An arginine stands on a helix of the target, a FeoC domain-containing HTH-type transcriptional regulator from Psychromonas, offering a positive charge beside a patch of proline, alanine and leucine. The site continues across that patch to the N-terminal helix. The binder is a nanobody of 119 residues, numbered sequentially rather than by an antibody scheme. All structures are computed, and each change in binding is a structure prediction model's judgement of the interface, not a measurement.

Target sequence: MILKSIYEYLQQAGRVEESALLKHFHLRQAGLDALIAPLMRSGKVQKSVHQRGEQLPPIIYYSTTDKQQIPALTIV

Starting nanobody: EVQLVESGGGVVQPGGSLRLSCAASGSISSDYAMAWYRQAPGKQRELVALIDADGTTYSADSVKGRFTISRVNAKDTVYLQMNSLRPEDTALYYCYMFIISPDGVDDYWGQGTLVTVSS

In silico complex, binder last:
């Protein structure tokens, strides 16, 4: 559960759903938020939000910033 | 190249306190995070606390309220103040530095300092 491991995983996997990161690294939400924050602050990782209509919660994805933005997603 | 030197480990009774320090030296950019990890015998290494370049901190739930990470910006030194120590805090404590550059990311580990909590 090392910061470099999260970055390397995203580099290899591409765009990854937040729930998949939590499961893969066996993290709680607060733990993931803490570990990914330096990567987002530095601009190495971006968060994308996929809206699924008015009644469904959005899906959150993470990717390295060298990935092309998908039009249906919001970069945070 | 970066070197990390931990100090402050030792033997303490339950309920006691210790302060760990980690001094970083070498070619250090300004964009880095520092953290403390620990590894107890037979367990995986786990994050204890982290401080980012902007001063934002995180502490693991198991130590929240008892351990505090802090940084002295002028010296590239991070501290872990450990209060209300318990036998389950017994572990080898590692300093970790995560450096962010335009080319990518790098990390460095210290050699560890042993903390033993026993009555």

In the starting model, that arginine, R41, forms salt bridges with the binder's D31 in CDR1 and D52 in CDR2. From CDR3, F98 lies against the target's L3, K4 and L39, and I100 against its P38, S42 and K44, while the binder's framework meets the target's N-terminus. Each mutant is built on and compared with the parent sequence, meaning the best design up to that point.

The P102D mutant, edited in CDR3, is predicted to bind about as tightly as the parent sequence. Proline and aspartate both hydrogen-bond to the target's K44 through the backbone, which may be why the side chain matters little. Elsewhere the binder's D106 gains a salt bridge to the target's K4, while its L47 and L50 lose their packing on target leucines. The edit is not kept.

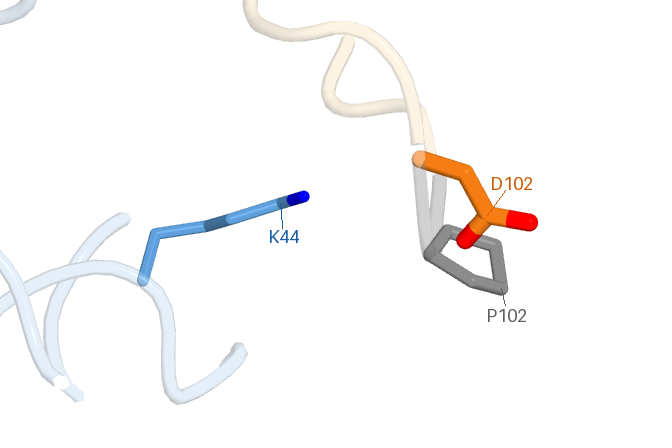
P102D beside the target's K44, with the old side chain gray, the new one orange and target residues blue, as in all the close-ups. Dashes in these pictures mark polar contacts in a single prediction; the discussion ignores those that don't recur across predictions.

Combining Y58E in CDR2 with F98M and G104R in CDR3 is expected to reduce affinity greatly, and the model cannot place the mutant with confidence. The binder's Y58 ordinarily covers the target's A30, G31 and A34, a surface with no charge to reward a glutamate. Methionine removes the ring at 98, and arginine brings a positive charge near the target's K44. Any of these could be responsible.

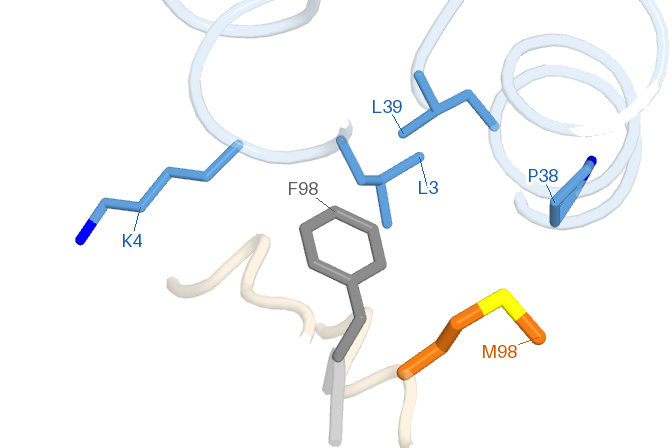
F98M with the target's L3, K4, P38 and L39.

With D52L alone, predicted binding is much weaker. The binder's aspartate packs against the target's P38 and R41 and pairs with the arginine's charge. Leucine is similarly branched but cannot form a salt bridge, and no reliable pose emerges, which suggests that this charge pair helps to anchor CDR2.

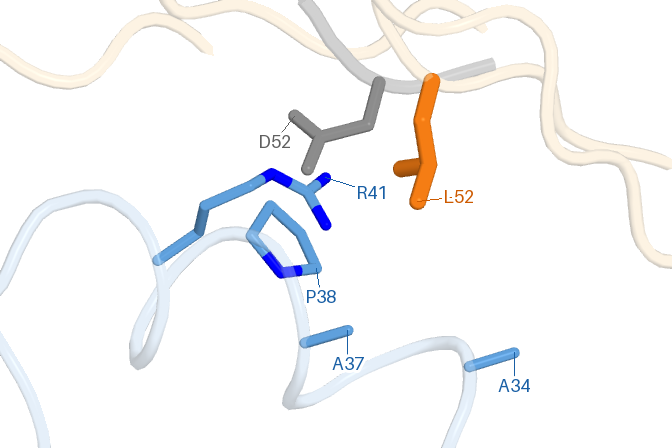
D52L with the target's A34, A37, P38 and R41.

The Y96L mutant, edited at the base of CDR3, is predicted to bind more tightly. Tyrosine rests on the target's I2, whereas leucine only grazes it, so the gain probably arises nearby. The binder's F98 now reaches the target's L35, and V105 reaches L3 and K4, as though the smaller side chain lets the loop settle differently. Some contacts lapse, including a salt bridge from the binder's D61 to the target's R28. This mutant becomes the parent sequence.

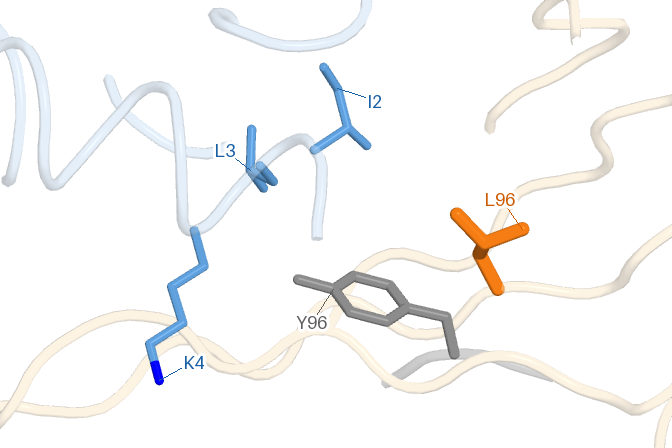
Y96L with the target's I2, L3 and K4.

When D31N and A33S in CDR1 are joined by A53R in CDR2, predicted binding is far weaker, with no dependable pose. Asparagine gives up the salt bridge to the target's R41, serine puts a hydroxyl where alanine meets the nonpolar P38, and the new arginine sits near R41, which could repel it. Their separate costs are unknown.

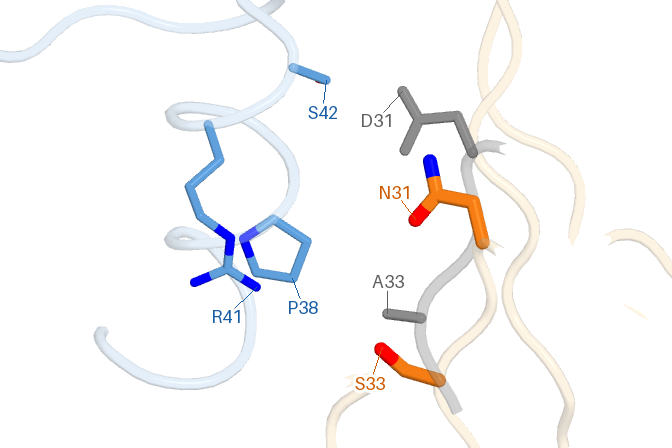
D31N and A33S with the target's P38, R41 and S42.

The edits D54E, Y58R and I100P together are expected to reduce affinity sharply. In the parent sequence, these binder positions contact the target's R41, its A34 and the stretch from P38 to K44, respectively. Arginine seems a poor partner for alanine, and proline restricts the CDR3 backbone, but the mutant's placement is too uncertain to show what goes amiss.

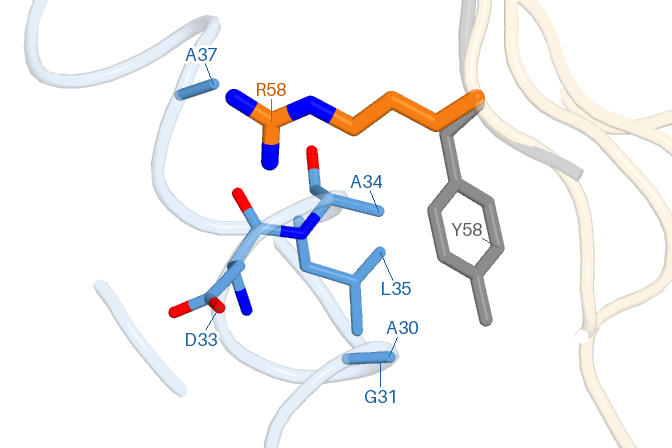
Y58R, laid onto the parent sequence's pose, with the target's A30, G31, D33, A34, L35 and A37.

The A53S mutant is predicted to bind more weakly. The binder's alanine lies at the fringe of the target's R41, but the serine hydrogen-bonds to the backbone of M1 in a different docking arrangement. That bond belongs to a less favored pose, and the contacts do not explain why so small an edit moves the nanobody.

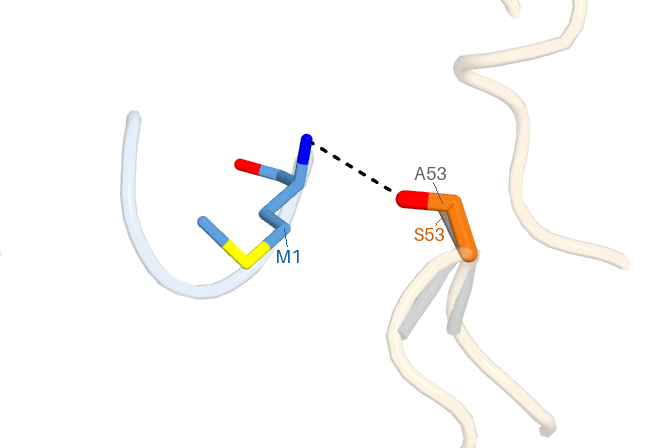
A53S near the target's M1, with the old binder superimposed on the mutant's pose.

For I100S, S101D and D107W, all in CDR3, predicted binding is much weaker and the pose is unresolved. In the parent sequence, the binder's D107 hydrogen-bonds to the backbone of the target's I2, L3 and K4. A carboxylate suits the exposed amide groups at the start of a helix, and tryptophan cannot accept such bonds. Serine at 100 also offers less surface to the target's P38, while 101 contacts K44 through the backbone and may matter less.

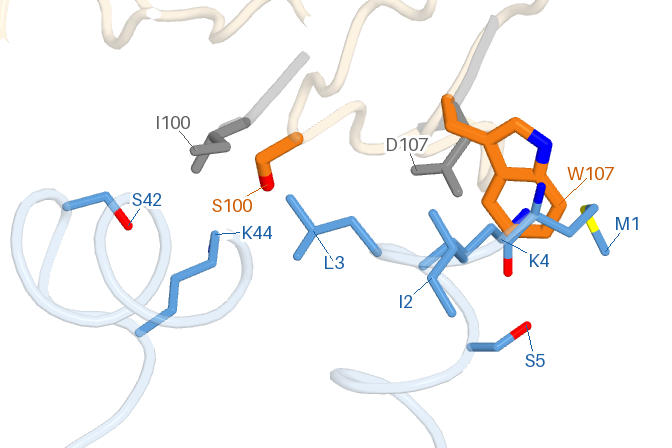
D107W and I100S, laid onto the parent sequence's pose, with the target's M1 to S5, S42 and K44.

A mutant carrying A33V, F98V and I100D is predicted to bind far more weakly, and it has no trustworthy pose. The binder's F98 spans the target's I2, L3 and L35, a hydrophobic cluster that valine is probably too short to fill. The other edits add bulk and charge beside the target's P38, so the loss cannot be assigned to the ring alone.

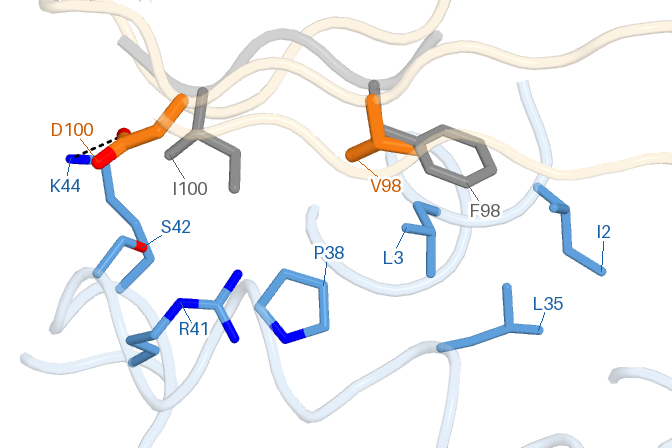
I100D and F98V with the target's I2, L3, L35, P38, R41, S42 and K44.

On its own, I100L is expected to reduce affinity. The binder's isoleucine contacts the target's P38, S42 and K44, whereas leucine lands on I2 as the nanobody docks differently. The two side chains differ only in where they branch, which appears enough to unsettle the pose in this parent sequence.

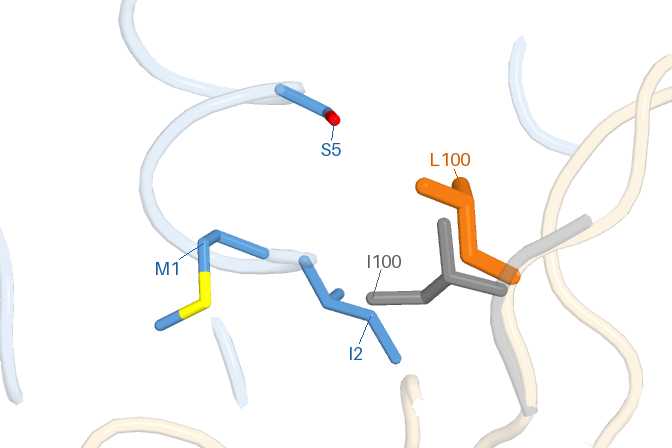
I100L with the target's M1, I2 and S5, the old binder being superimposed on the mutant's pose.

With D52I, L96N and I100K, predicted binding is much weaker, and the model settles on no clear arrangement. Isoleucine removes the salt bridge to the target's R41, as leucine did. Asparagine adds polarity near the target's I2, and lysine places a positive charge near both R41 and K44. The edit at 52 might suffice, but it is not isolated here.

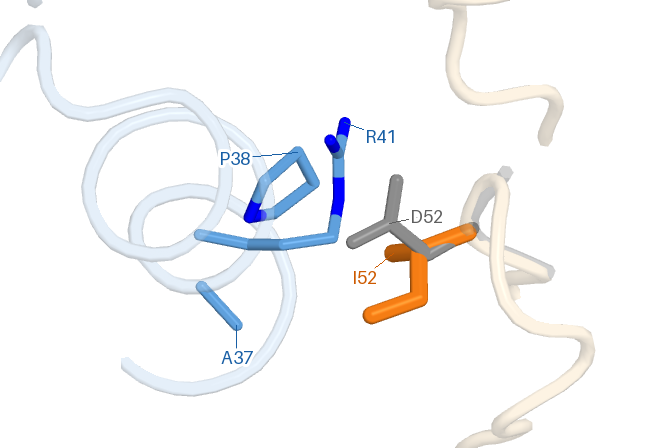
D52I, laid onto the parent sequence's pose, with the target's A37, P38 and R41.

Together, D31I, A53S and Y58F are expected to reduce affinity greatly, leaving the pose in doubt. Isoleucine cannot keep the CDR1 salt bridge to the target's R41, and A53S is already unfavorable alone. Phenylalanine retains the ring that lies on the target's A34, but in this company the value of the lost hydroxyl cannot be judged.

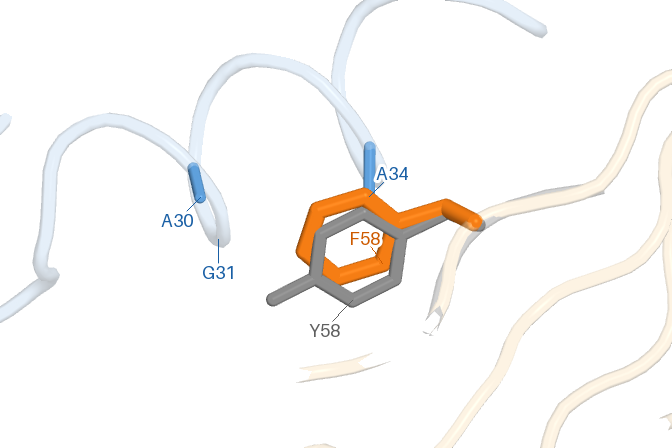
Y58F, laid onto the parent sequence's pose, with the target's A30, G31 and A34.

The mutant with D52W, A53E and D107W is predicted to bind much more weakly and finds no convincing pose. Bulky rings replace both the aspartate that pairs with the target's R41 and the one that holds its N-terminal backbone. Glutamate at 53 could in principle supply a charge near R41, but it does not rescue this combination.

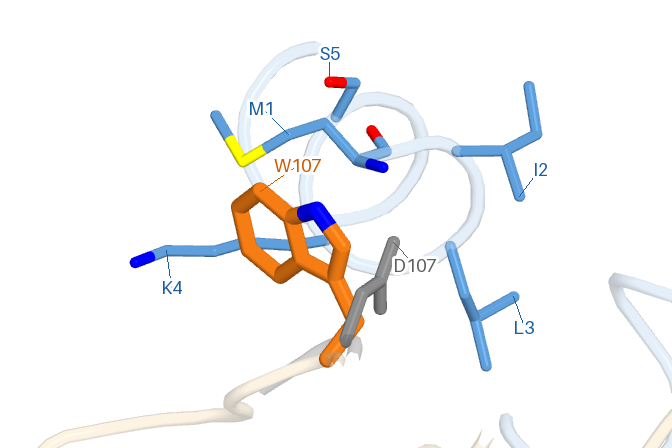
D107W, laid onto the parent sequence's pose, with the target's M1 to S5.

For D52E, Y58F and G104S, predicted binding is far weaker, again without a secure placement. Each edit is modest. Glutamate keeps the charge that faces the target's R41 but extends it, phenylalanine loses a hydroxyl near A34, and serine replaces a flexible glycine that skims the target's Y7 and K44. The geometry of the salt bridge may matter as well as its charge, although the other edits could equally be the cause.

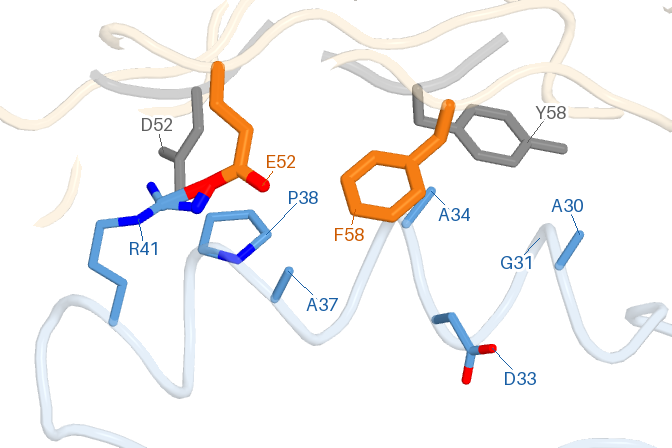
D52E and Y58F with the target's A30, G31, D33, A34, A37, P38 and R41.

The single edit Y58L is expected to reduce affinity steeply. The binder's tyrosine packs on the target's A34, and with leucine the model has no firm answer for the pose. Hydrophobicity alone therefore seems insufficient, perhaps because a flat ring better fits this shallow face of the helix.

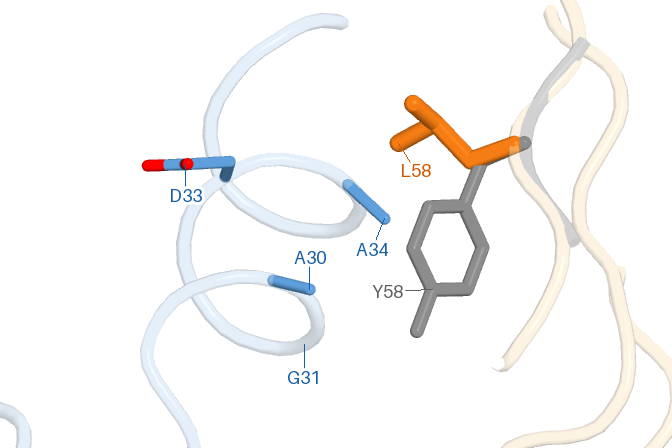
Y58L, laid onto the parent sequence's pose, with the target's A30, G31, D33 and A34.

At the same position, Y58W is predicted to bind much more weakly. Tryptophan contacts the target's A37, P38 and R41 instead of A34, with the nanobody in another pose. An aromatic ring is thus not enough either, and the preference seems to be for tyrosine's particular size and shape.

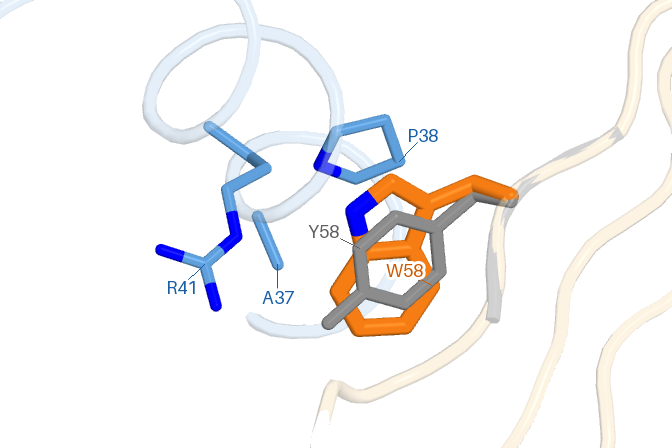
Y58W with the target's A37, P38 and R41, the old binder being superimposed on the mutant's pose.

With D54V and T57I in CDR2 and I100L in CDR3, predicted binding is stronger. Valine packs on the target's R41 as aspartate did, and since that aspartate made no salt bridge, its charge may be dispensable. Isoleucine at 57 brushes the target's A34, where threonine had no steady contact. Leucine at 100 now stays on the target's P38 and S42, and the binder's Y37, L47 and L50 gain contacts with the target's I2 or L3, although some packing by the binder's A33, D52 and Y58 is lost. Because I100L is unfavorable alone, its effect appears to depend on the CDR2 edits, and no single edit can take the credit. All three are kept.

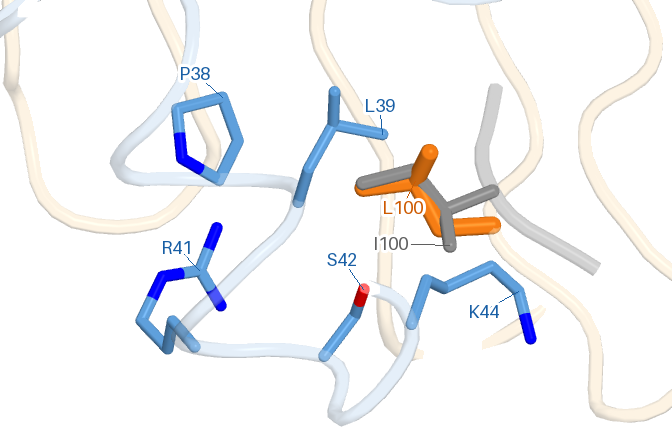
I100L with the target's P38, L39, R41, S42 and K44.

The best design overall carries D54V, T57I, Y96L and I100L. It is predicted to bind much more tightly than the starting nanobody, with moderate confidence in the modelled interface.

Final nanobody: EVQLVESGGGVVQPGGSLRLSCAASGSISSDYAMAWYRQAPGKQRELVALIDAVGTIYSADSVKGRFTISRVNAKDTVYLQMNSLRPEDTALYYCLMFILSPDGVDDYWGQGTLVTVSS

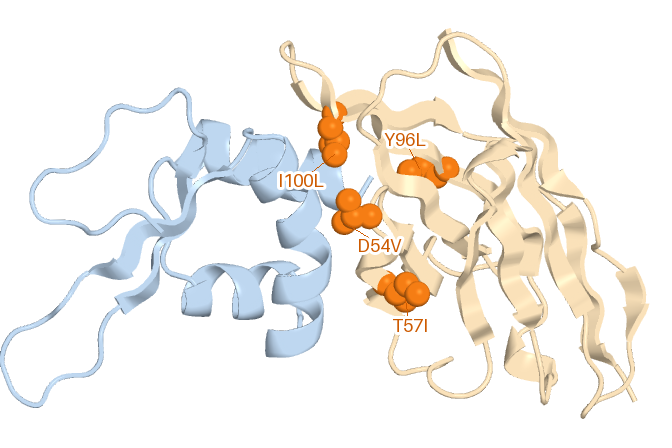
The final complex, with the target pale blue, the binder pale orange and the side chains that differ from the start as orange spheres.

The predictions favor a binder that meets the target's R41 with aspartates at 31 and 52 and lays a tyrosine at 58 along the helix around G31 to L35. The evidence is most direct for 52 and 58, where single edits are very costly. Toward the target's N-terminus, the favored design uses the binder's F98, L47 and L50 for hydrophobic packing and its D107 to hydrogen-bond to the backbone, although edits to F98 and D107 are tested only in combinations. Leucine is preferred to tyrosine at 96. Position 100 suits a branched hydrophobic side chain against the target's P38, with leucine favored only alongside V54 and I57, while 102 tolerates either proline or aspartate.

The predictions argue against removing the charge at 52, replacing Y58 with leucine or tryptophan, and putting serine at 53. Less directly, they disfavor polar or charged residues at 100, bulk at 107 and new positive charges near the target's R41 and K44.